Mutations in a minibinder against a tryptophan--tRNA ligase

The target is tryptophan--tRNA ligase from a Gracilibacteria bacterium, possibly just one domain of it.

Target sequence: MDDEKILLKKVKQIPTDTKTVEEPKDPDTCNVYNMCKLFLNEEENQSLRSRYQAGGLSYKEAKDYLYEKLLAFLKPIQEKYASIKDQEIVDLLKKNSEKVNAISEKKIAEVYKKVGFSL

Starting binder: SNNILIIAYARAMLEKFPIPDEKYKEEIEKLLKELEKVSGYDKEKAEKIYEELIKVFEEIYEEFEKEGNKNAKELKEALKAFKQLVELEN

Backbone model:
């Protein structure tokens, strides 16, 4: 799935101010930080907040952290969805009915595209 | 898809907050599935779906506030971030 590469590109495009790596940063005005909060417990939130305020945390590092959290959240959902869809195709083929066969041809084409090209 | 970040964040919001009524979950899932199908060149259609998603989450927020739900502040902050994300997509 190419969506991981597209997701990273989109995360890198989130605007930030122009503060340097060394400068203290304001977490409350940073959308990267505000998005991270959705995935963090209170301890993790305070740790990230402290890193923003201390300086030395680059926006690149903050974006990589957000991307990691998004991927960790998404991977279980995507794996479950893909597994269910593949099993649906297999089950439909086994039933061997006229209605099922027509649906199977369409779904096989969709699965083939997903499996055959991931770069 | 071109909308992958917005979809991912909206799905995360949907999973993280205790949705008070199944009707909200169903509407958000419907909108997200529609958004997955939108071409990157059809920004007008995507924008309409973004607006609908925001409206549904705003309704959920209003219910959280009326009931004194402890998650209201966190949802408000997540929704602010979501709106900023939508602005980036133009």
């Amino acid at each position: 799935m190419d969506d991981e590469k597209i997701l990273l590109k989109k995360v890198k495009q989130i605007p930030t101010d122009t503060k340097t790596v060394e400068e203290p940063k304001d977490p409350d005005t940073c959308n990267v930080y505000n998005m991270c909060k959705l995935f963090l417990n209170e301890e993790e939130n305070q740790s990230l907040r402290s890193r923003y305020q201390a300086g030395g945390l680059s926006y690149k590092e903050a974006k990589d952290y957000l991307y990691e959290k998004l991927l960790a959240f998404l991977k279980p959902i995507q794996e479950k969805y893909a597994s269910i869809k593949d099993q649906e195709i297999v089950d439909l083929l086994k039933k061997n009915s006229e209605k099922v066969n027509a649906i199977s041809e369409k779904k096989i084409a969709e699965v083939y595209k997903k499996v055959g090209f991931s770069l | 898809s071109n909308n992958i970040l917005i979809i991912a964040y909206a799905r995360a919001m949907l999973e993280k907050f205790p949705i008070p009524d199944e009707k909200y979950k169903e509407e958000i899932e419907k909108l997200l599935k529609e958004l997955e199908k939108v071409s990157g060149y059809d920004k007008e259609k995507a924008e309409k779906i973004y607006e609908e998603l925001i409206k549904v989450f705003e309704e959920i927020y209003e219910e959280f506030e009326k009931e004194g739900n402890k998650n209201a502040k966190e949802l408000k902050e997540a929704l602010k971030a979501f709106k900023q994300l939508v602005e980036l997509e133009n």

All structures and binding effects described here were computed, and none was measured.

The first round made Tyr9Phe in the binder's first helix, where the tyrosine lay against the target's Met35 and Leu38. When introduced into this binder, the mutation was predicted to impair binding severely, and it was dropped. Phenylalanine kept the same partners, and the binder's Met13 also settled against Leu38. The missing hydroxyl presumably mattered, though the contacts did not show how.

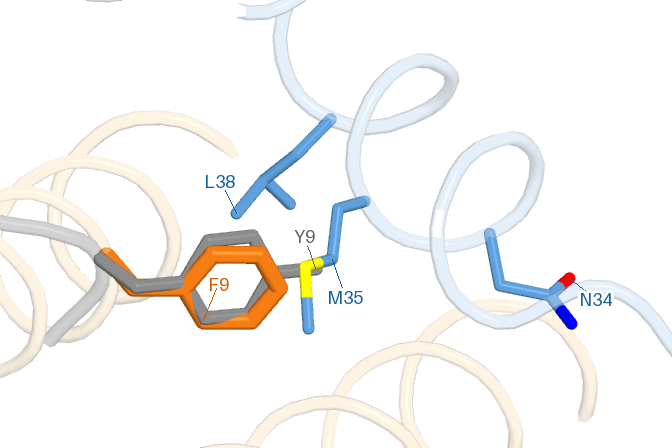
Tyr9Phe beside the target's Asn34, Met35 and Leu38, with the old side chain gray, the new one orange and target residues blue. Throughout, dashed lines are the polar contacts of just the one model drawn; the text follows the consensus of the predictions, so the two can differ.

Round two tried Arg11Met in the same helix, where the arginine only grazed the target's Phe73. This mutation was expected to lower affinity, so arginine stayed. Methionine rested on the target's Ile77 and Lys80 instead, suggesting that nonpolar contact could not make up for the loss of a charged, hydrogen-bonding tip.

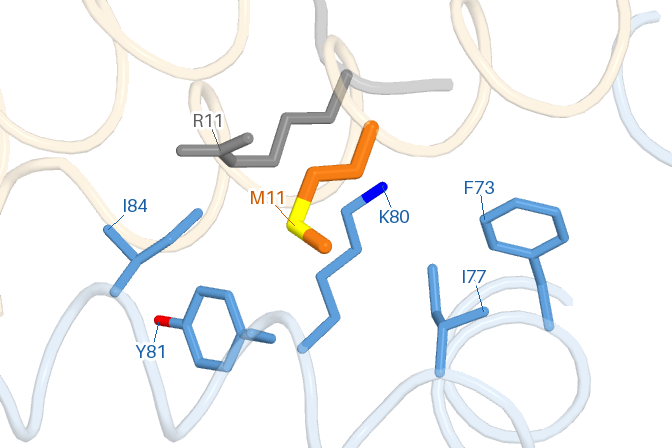
Arg11Met with the target's Phe73, Ile77 and Lys80.

Round three made Lys66Arg in the third helix, at a position with no lasting contact with the target. With this mutation, the modelled complex held about as well as before, and lysine was retained. Arginine found no partner either, as might be expected of a swap that preserved charge away from the interface.

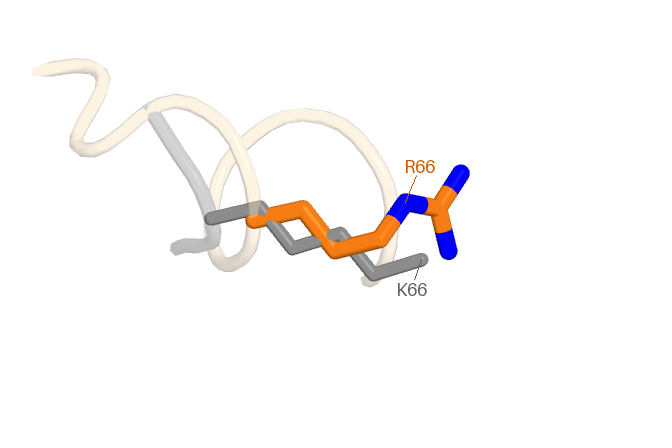
Lys66Arg, with no target residue near enough to draw.

Round four tested Glu29Ile in the second helix, where the glutamate had no regular partner on the target. The computed verdict was that binding worsened, and the mutation was discarded. Isoleucine made no consistent contact either, leaving the loss unexplained at the interface. A β-branched hydrophobic residue may have suited this helix less well.

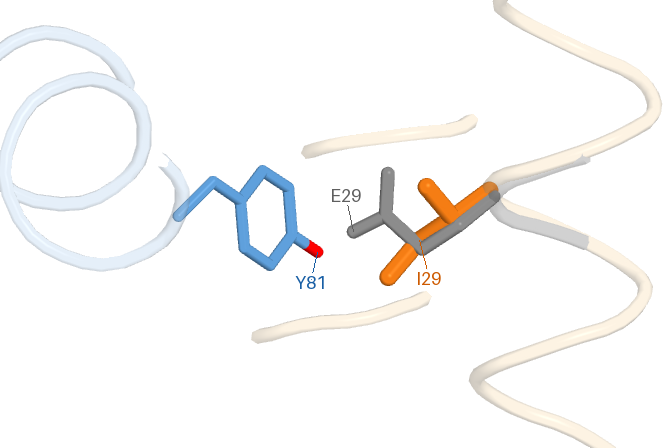
Glu29Ile near the target's Tyr81, with the old binder superimposed on the new pose.

Round five brought Lys23Arg, also in the second helix and also clear of the target. The variant kept roughly the same predicted affinity and was not adopted. Arginine remained out of contact, so the choice between these positive side chains apparently mattered little.

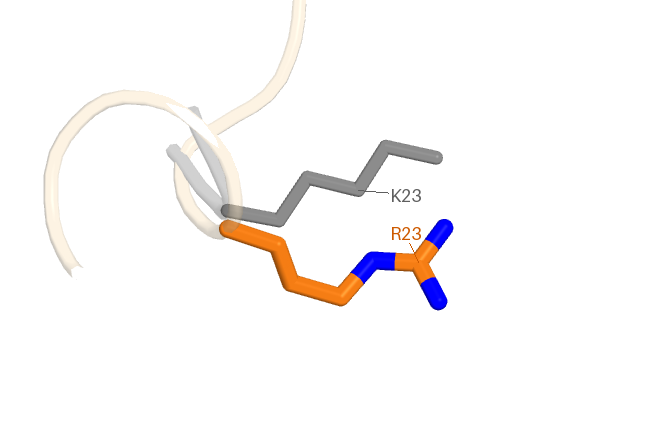
Lys23Arg, with no target residue within drawing range.

Round six made Glu77Ala in the fourth helix, replacing a glutamate that formed a salt bridge with the target's Lys37. What this did in the model was reduce binding sharply, so glutamate stayed. Alanine merely brushed the target's Asn34. It had neither the reach nor the charge to pair with Lys37, which probably accounted for the loss.

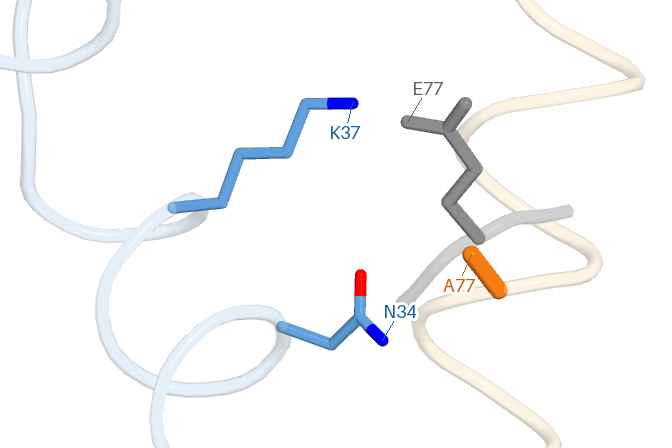
Glu77Ala with the target's Asn34 and Lys37.

Round seven tried Glu74Arg, about a turn earlier in that helix, where the glutamate made only glancing contact with the target's Lys37. Once introduced, the mutation improved predicted binding, and this variant became the best design so far. Arginine lightly touched the target's Leu38, too little to explain the gain. The binder's Ala81 now also had a backbone hydrogen bond to the target's Asn31, so the helix may have seated better.

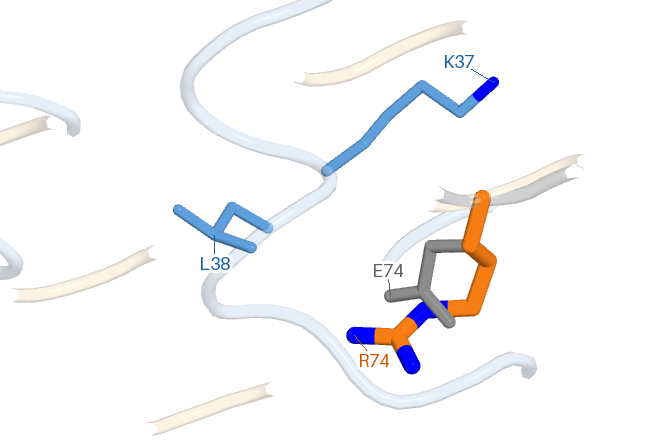
Glu74Arg with the target's Lys37 and Leu38.

Round eight, built on the Arg74 design, applied Glu77Leu to the glutamate paired with the target's Lys37. The mutation was expected to lower affinity greatly and was rejected. Leucine scarcely reached Lys37, and the bond from the binder's Ala81 to the target's Asn31 disappeared. Hydrophobic bulk seemed no substitute for the carboxylate.

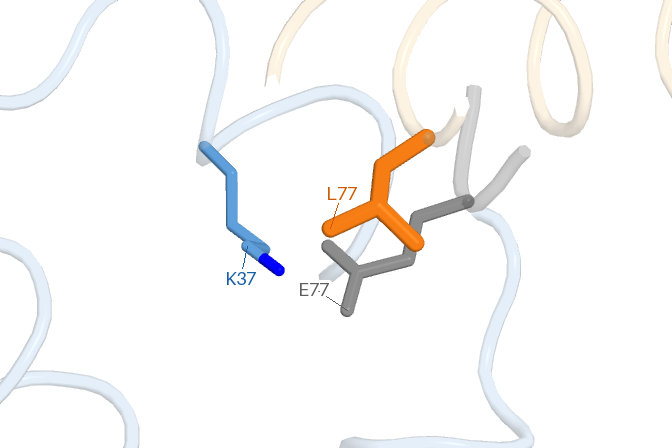
Glu77Leu beside the target's Lys37.

Round nine replaced the same salt-bridging glutamate through Glu77Lys. Owing to this mutation, the predicted complex weakened, and glutamate was again kept. The new lysine put a positive charge close to the target's Lys37, and the Ala81 hydrogen bond was lost. Yet the setback was smaller than with alanine or leucine, so repulsion could not be the whole story. Loss of the salt bridge, common to all three, was the likelier cause.

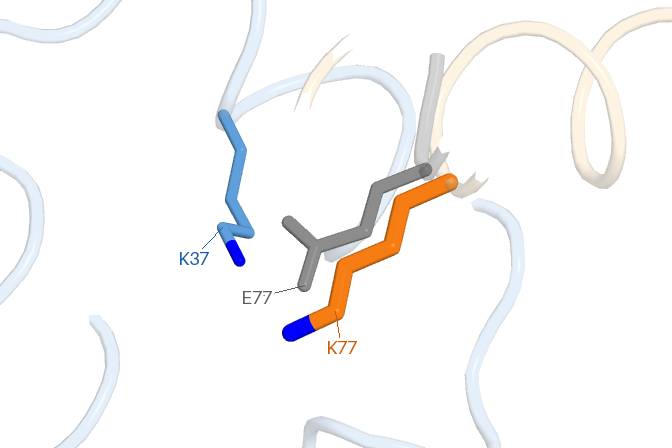
Glu77Lys beside the target's Lys37.

Round ten tested Arg11Tyr in the first helix, where arginine by now rested on the target's Phe73. The modelled verdict was much worse binding, and the mutation was set aside. Tyrosine contacted both Phe73 and the target's Tyr112. As with methionine, finding another partner apparently did not compensate for losing arginine's long, charged side chain.

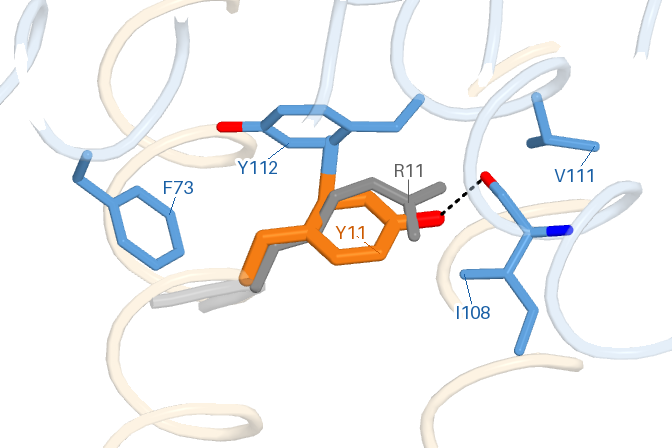
Arg11Tyr with the target's Phe73, Ile108, Val111 and Tyr112, the old binder overlaid on the new pose.

Round eleven made Arg74Phe, replacing the fourth-helix arginine that skimmed the target's Leu38. The variant lost a great deal of predicted affinity, so Arg74 remained. Phenylalanine pressed against the target's Lys37 and Leu38, while the Ala81 bond to Asn31 vanished. The rigid ring may have nudged the helix out of place, in a spot where flexible, charged residues had done better.

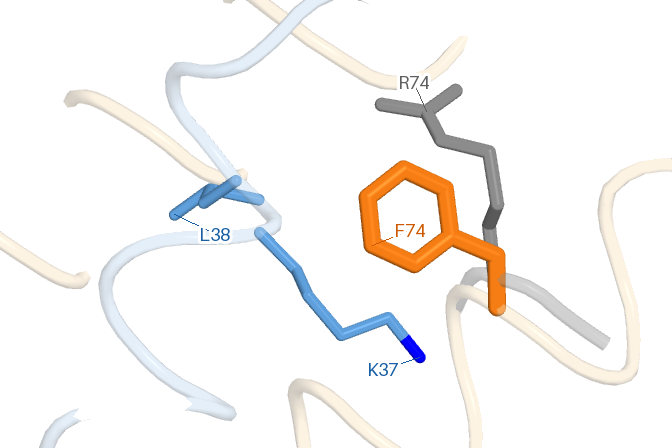
Arg74Phe with the target's Lys37 and Leu38.

Round twelve tried Leu14Val in the first helix, where the leucine had no persistent contact with the target. Its computed effect was to boost binding, and it joined Arg74 in the best design so far. Valine only brushed the target's Ile77, but neighbouring contacts shifted. The binder's Ile4 gained the target's Leu74, while the binder's Ala8 moved from Leu74 onto Leu70 and Phe73. The smaller residue probably acted indirectly, letting the helix settle differently on this hydrophobic patch.

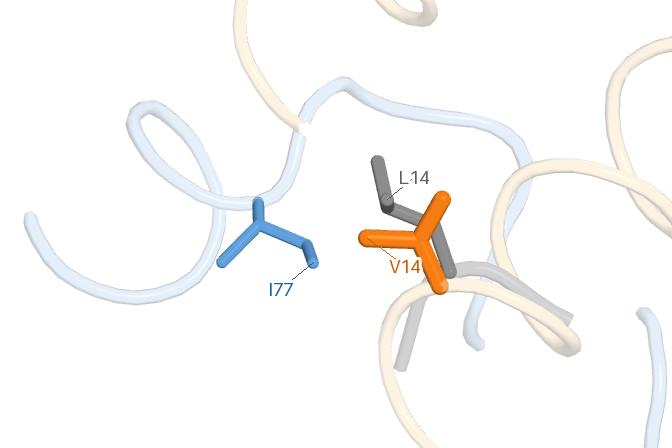
Leu14Val near the target's Ile77, with the old binder superimposed on the new pose.

Round thirteen introduced Leu85Tyr in the fourth helix, where leucine sat against the target's Met35. In this binder, the mutation was predicted to impair binding badly, and it was dropped. Tyrosine lay on the target's Ile14 instead, and the binder's Leu5 and Tyr9 picked up the target's Met35 and Phe39, respectively. Ile4 and Ala8 lost their recently gained contacts, with Ala8 returning to Leu74. The ring was probably too large for the leucine's space and disturbed the fit of the first helix.

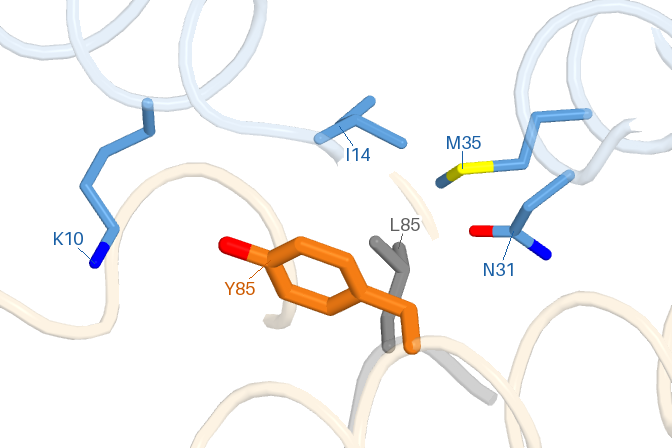
Leu85Tyr with the target's Lys10, Ile14, Asn31 and Met35.

Round fourteen applied Arg11Tyr to the design carrying Val14. Here the arginine lay along the target's Phe73, Lys75 and Pro76 and hydrogen-bonded to the backbone of Leu74. The mutation was again expected to lower affinity steeply and was rejected. Tyrosine held only Phe73, and the binder's Ile4 and Ala8 slipped back to their earlier arrangement. Arginine's ability to reach the loop and donate a hydrogen bond likely contributed, although it had also outdone tyrosine before that bond appeared.

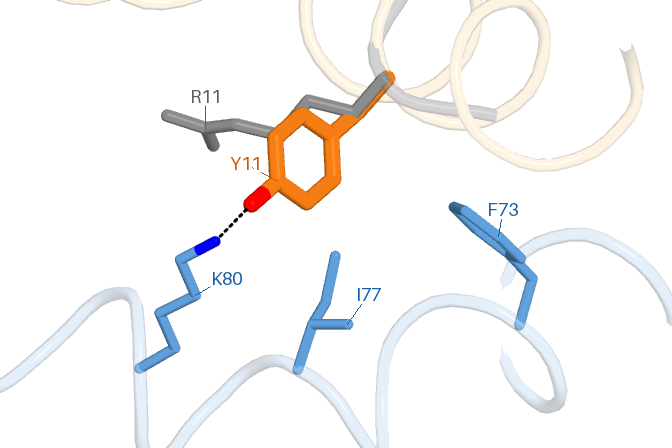
Arg11Tyr with the target's Phe73, Ile77 and Lys80, the old binder overlaid on the new pose.

Round fifteen made Met13Thr in the first helix, where methionine just touched the target's Leu38. With this mutation, the modelled complex weakened greatly, so methionine stayed. Threonine touched Leu38 just as lightly, but the binder's Ile4 lost Leu74, and Ala8 lost Leu70 and Phe73. A short, polar, β-branched residue may have supported the helix poorly, an effect beyond its own contact.

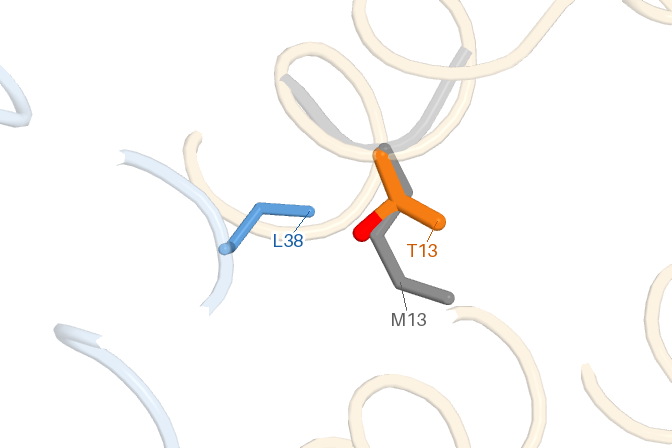
Met13Thr beside the target's Leu38, with the old binder superimposed on the new pose.

Round sixteen tested Lys16Arg further along that helix, where lysine lay across the target's Leu38 and Phe39. The predicted verdict was worse binding, and lysine was retained. Arginine kept Leu38 but not Phe39, and the same Ile4 and Ala8 contacts fell away. Since the charge was unchanged, shape was the probable cause, with lysine's slim chain fitting these hydrophobic residues better than a broad guanidinium group.

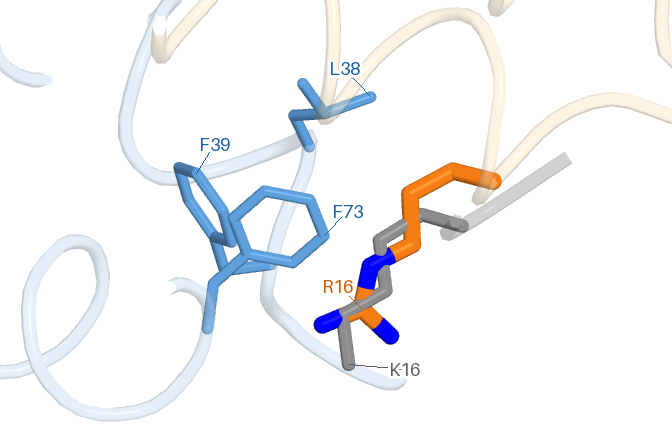
Lys16Arg with the target's Leu38, Phe39 and Phe73.

Round seventeen tried Ala8Gly, removing the first-helix methyl group that sat against the target's Leu70 and Phe73. The variant lost much of its computed affinity and was discarded. Glycine only grazed Phe73 and Leu74. The binder's Leu88 gained the target's Ile14, but Ile4 lost Leu74, and Arg11 lost both its hydrogen bond and its contact with Lys75. Glycine likely left a gap and loosened the helix.

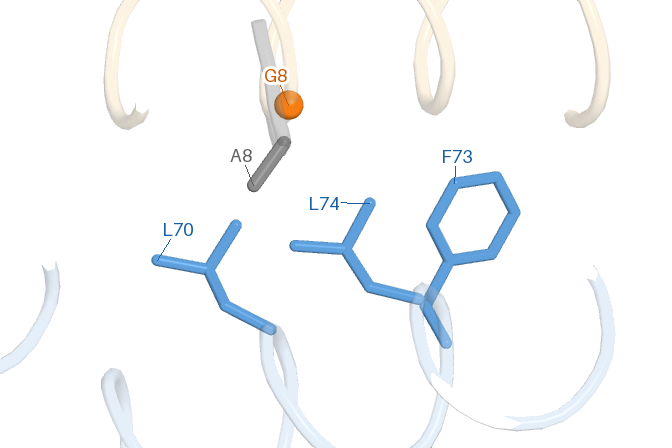
Ala8Gly with the target's Leu70, Phe73 and Leu74.

Round eighteen made Ala8Val, again replacing the alanine facing Leu70 and Phe73. What it did in the model was leave binding about as it was, so alanine stayed. Valine kept both partners and added the target's Leu7 and Leu74. The site apparently needed a small nonpolar side chain and had room for slightly more, without rewarding it.

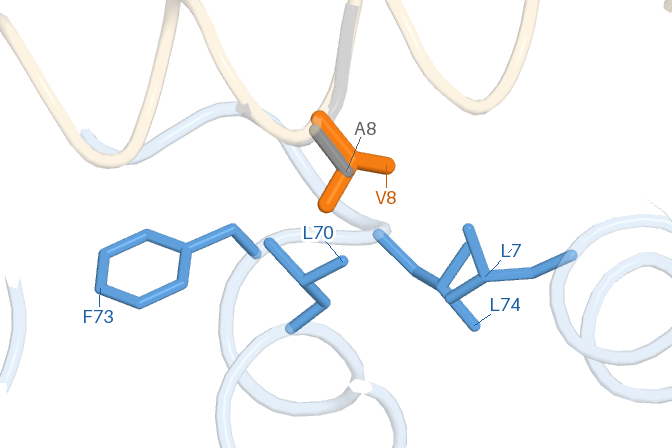
Ala8Val with the target's Leu7, Leu70, Phe73 and Leu74.

The best design overall carried Leu14Val and Glu74Arg. It was predicted to bind far better than the starting binder, and its interface was modelled with confidence.

Final binder: SNNILIIAYARAMVEKFPIPDEKYKEEIEKLLKELEKVSGYDKEKAEKIYEELIKVFEEIYEEFEKEGNKNAKRLKEALKAFKQLVELEN

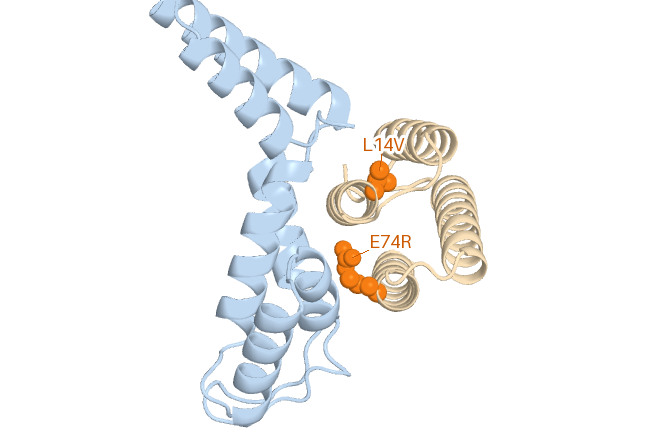
The final complex, with the target pale blue, the binder pale orange and the side chains that differ from the start shown as orange spheres.

The predictions favored a binder whose first helix fitted closely against the target's hydrophobic surface. That meant alanine or valine at binder position 8 against Leu70 and Phe73, tyrosine at 9 against Met35 and Leu38, arginine at 11 reaching the Leu74 backbone, and lysine at 16 across Leu38 and Phe39. Methionine at 13 and valine at 14 were preferred despite little direct contact. In the fourth helix, the predictions favored glutamate at 77 to pair with the target's Lys37, leucine at 85 against Met35, and arginine at 74.

Other contacts in the final model went untested. These included the binder's Ile4 and Leu5 around the target's Leu7, Ala12 on Phe39 and Phe73, and salt bridges from the binder's Glu15 and Glu89 to the target's Lys80 and Lys10, respectively.

The predictions argued against aromatic rings at binder positions 11, 74 and 85, glycine at 8, and giving up the hydroxyl at 9 or the acid at 29 or 77. Extra contact by a mutated residue was a poor guide, as both gains came from side chains that hardly met the target.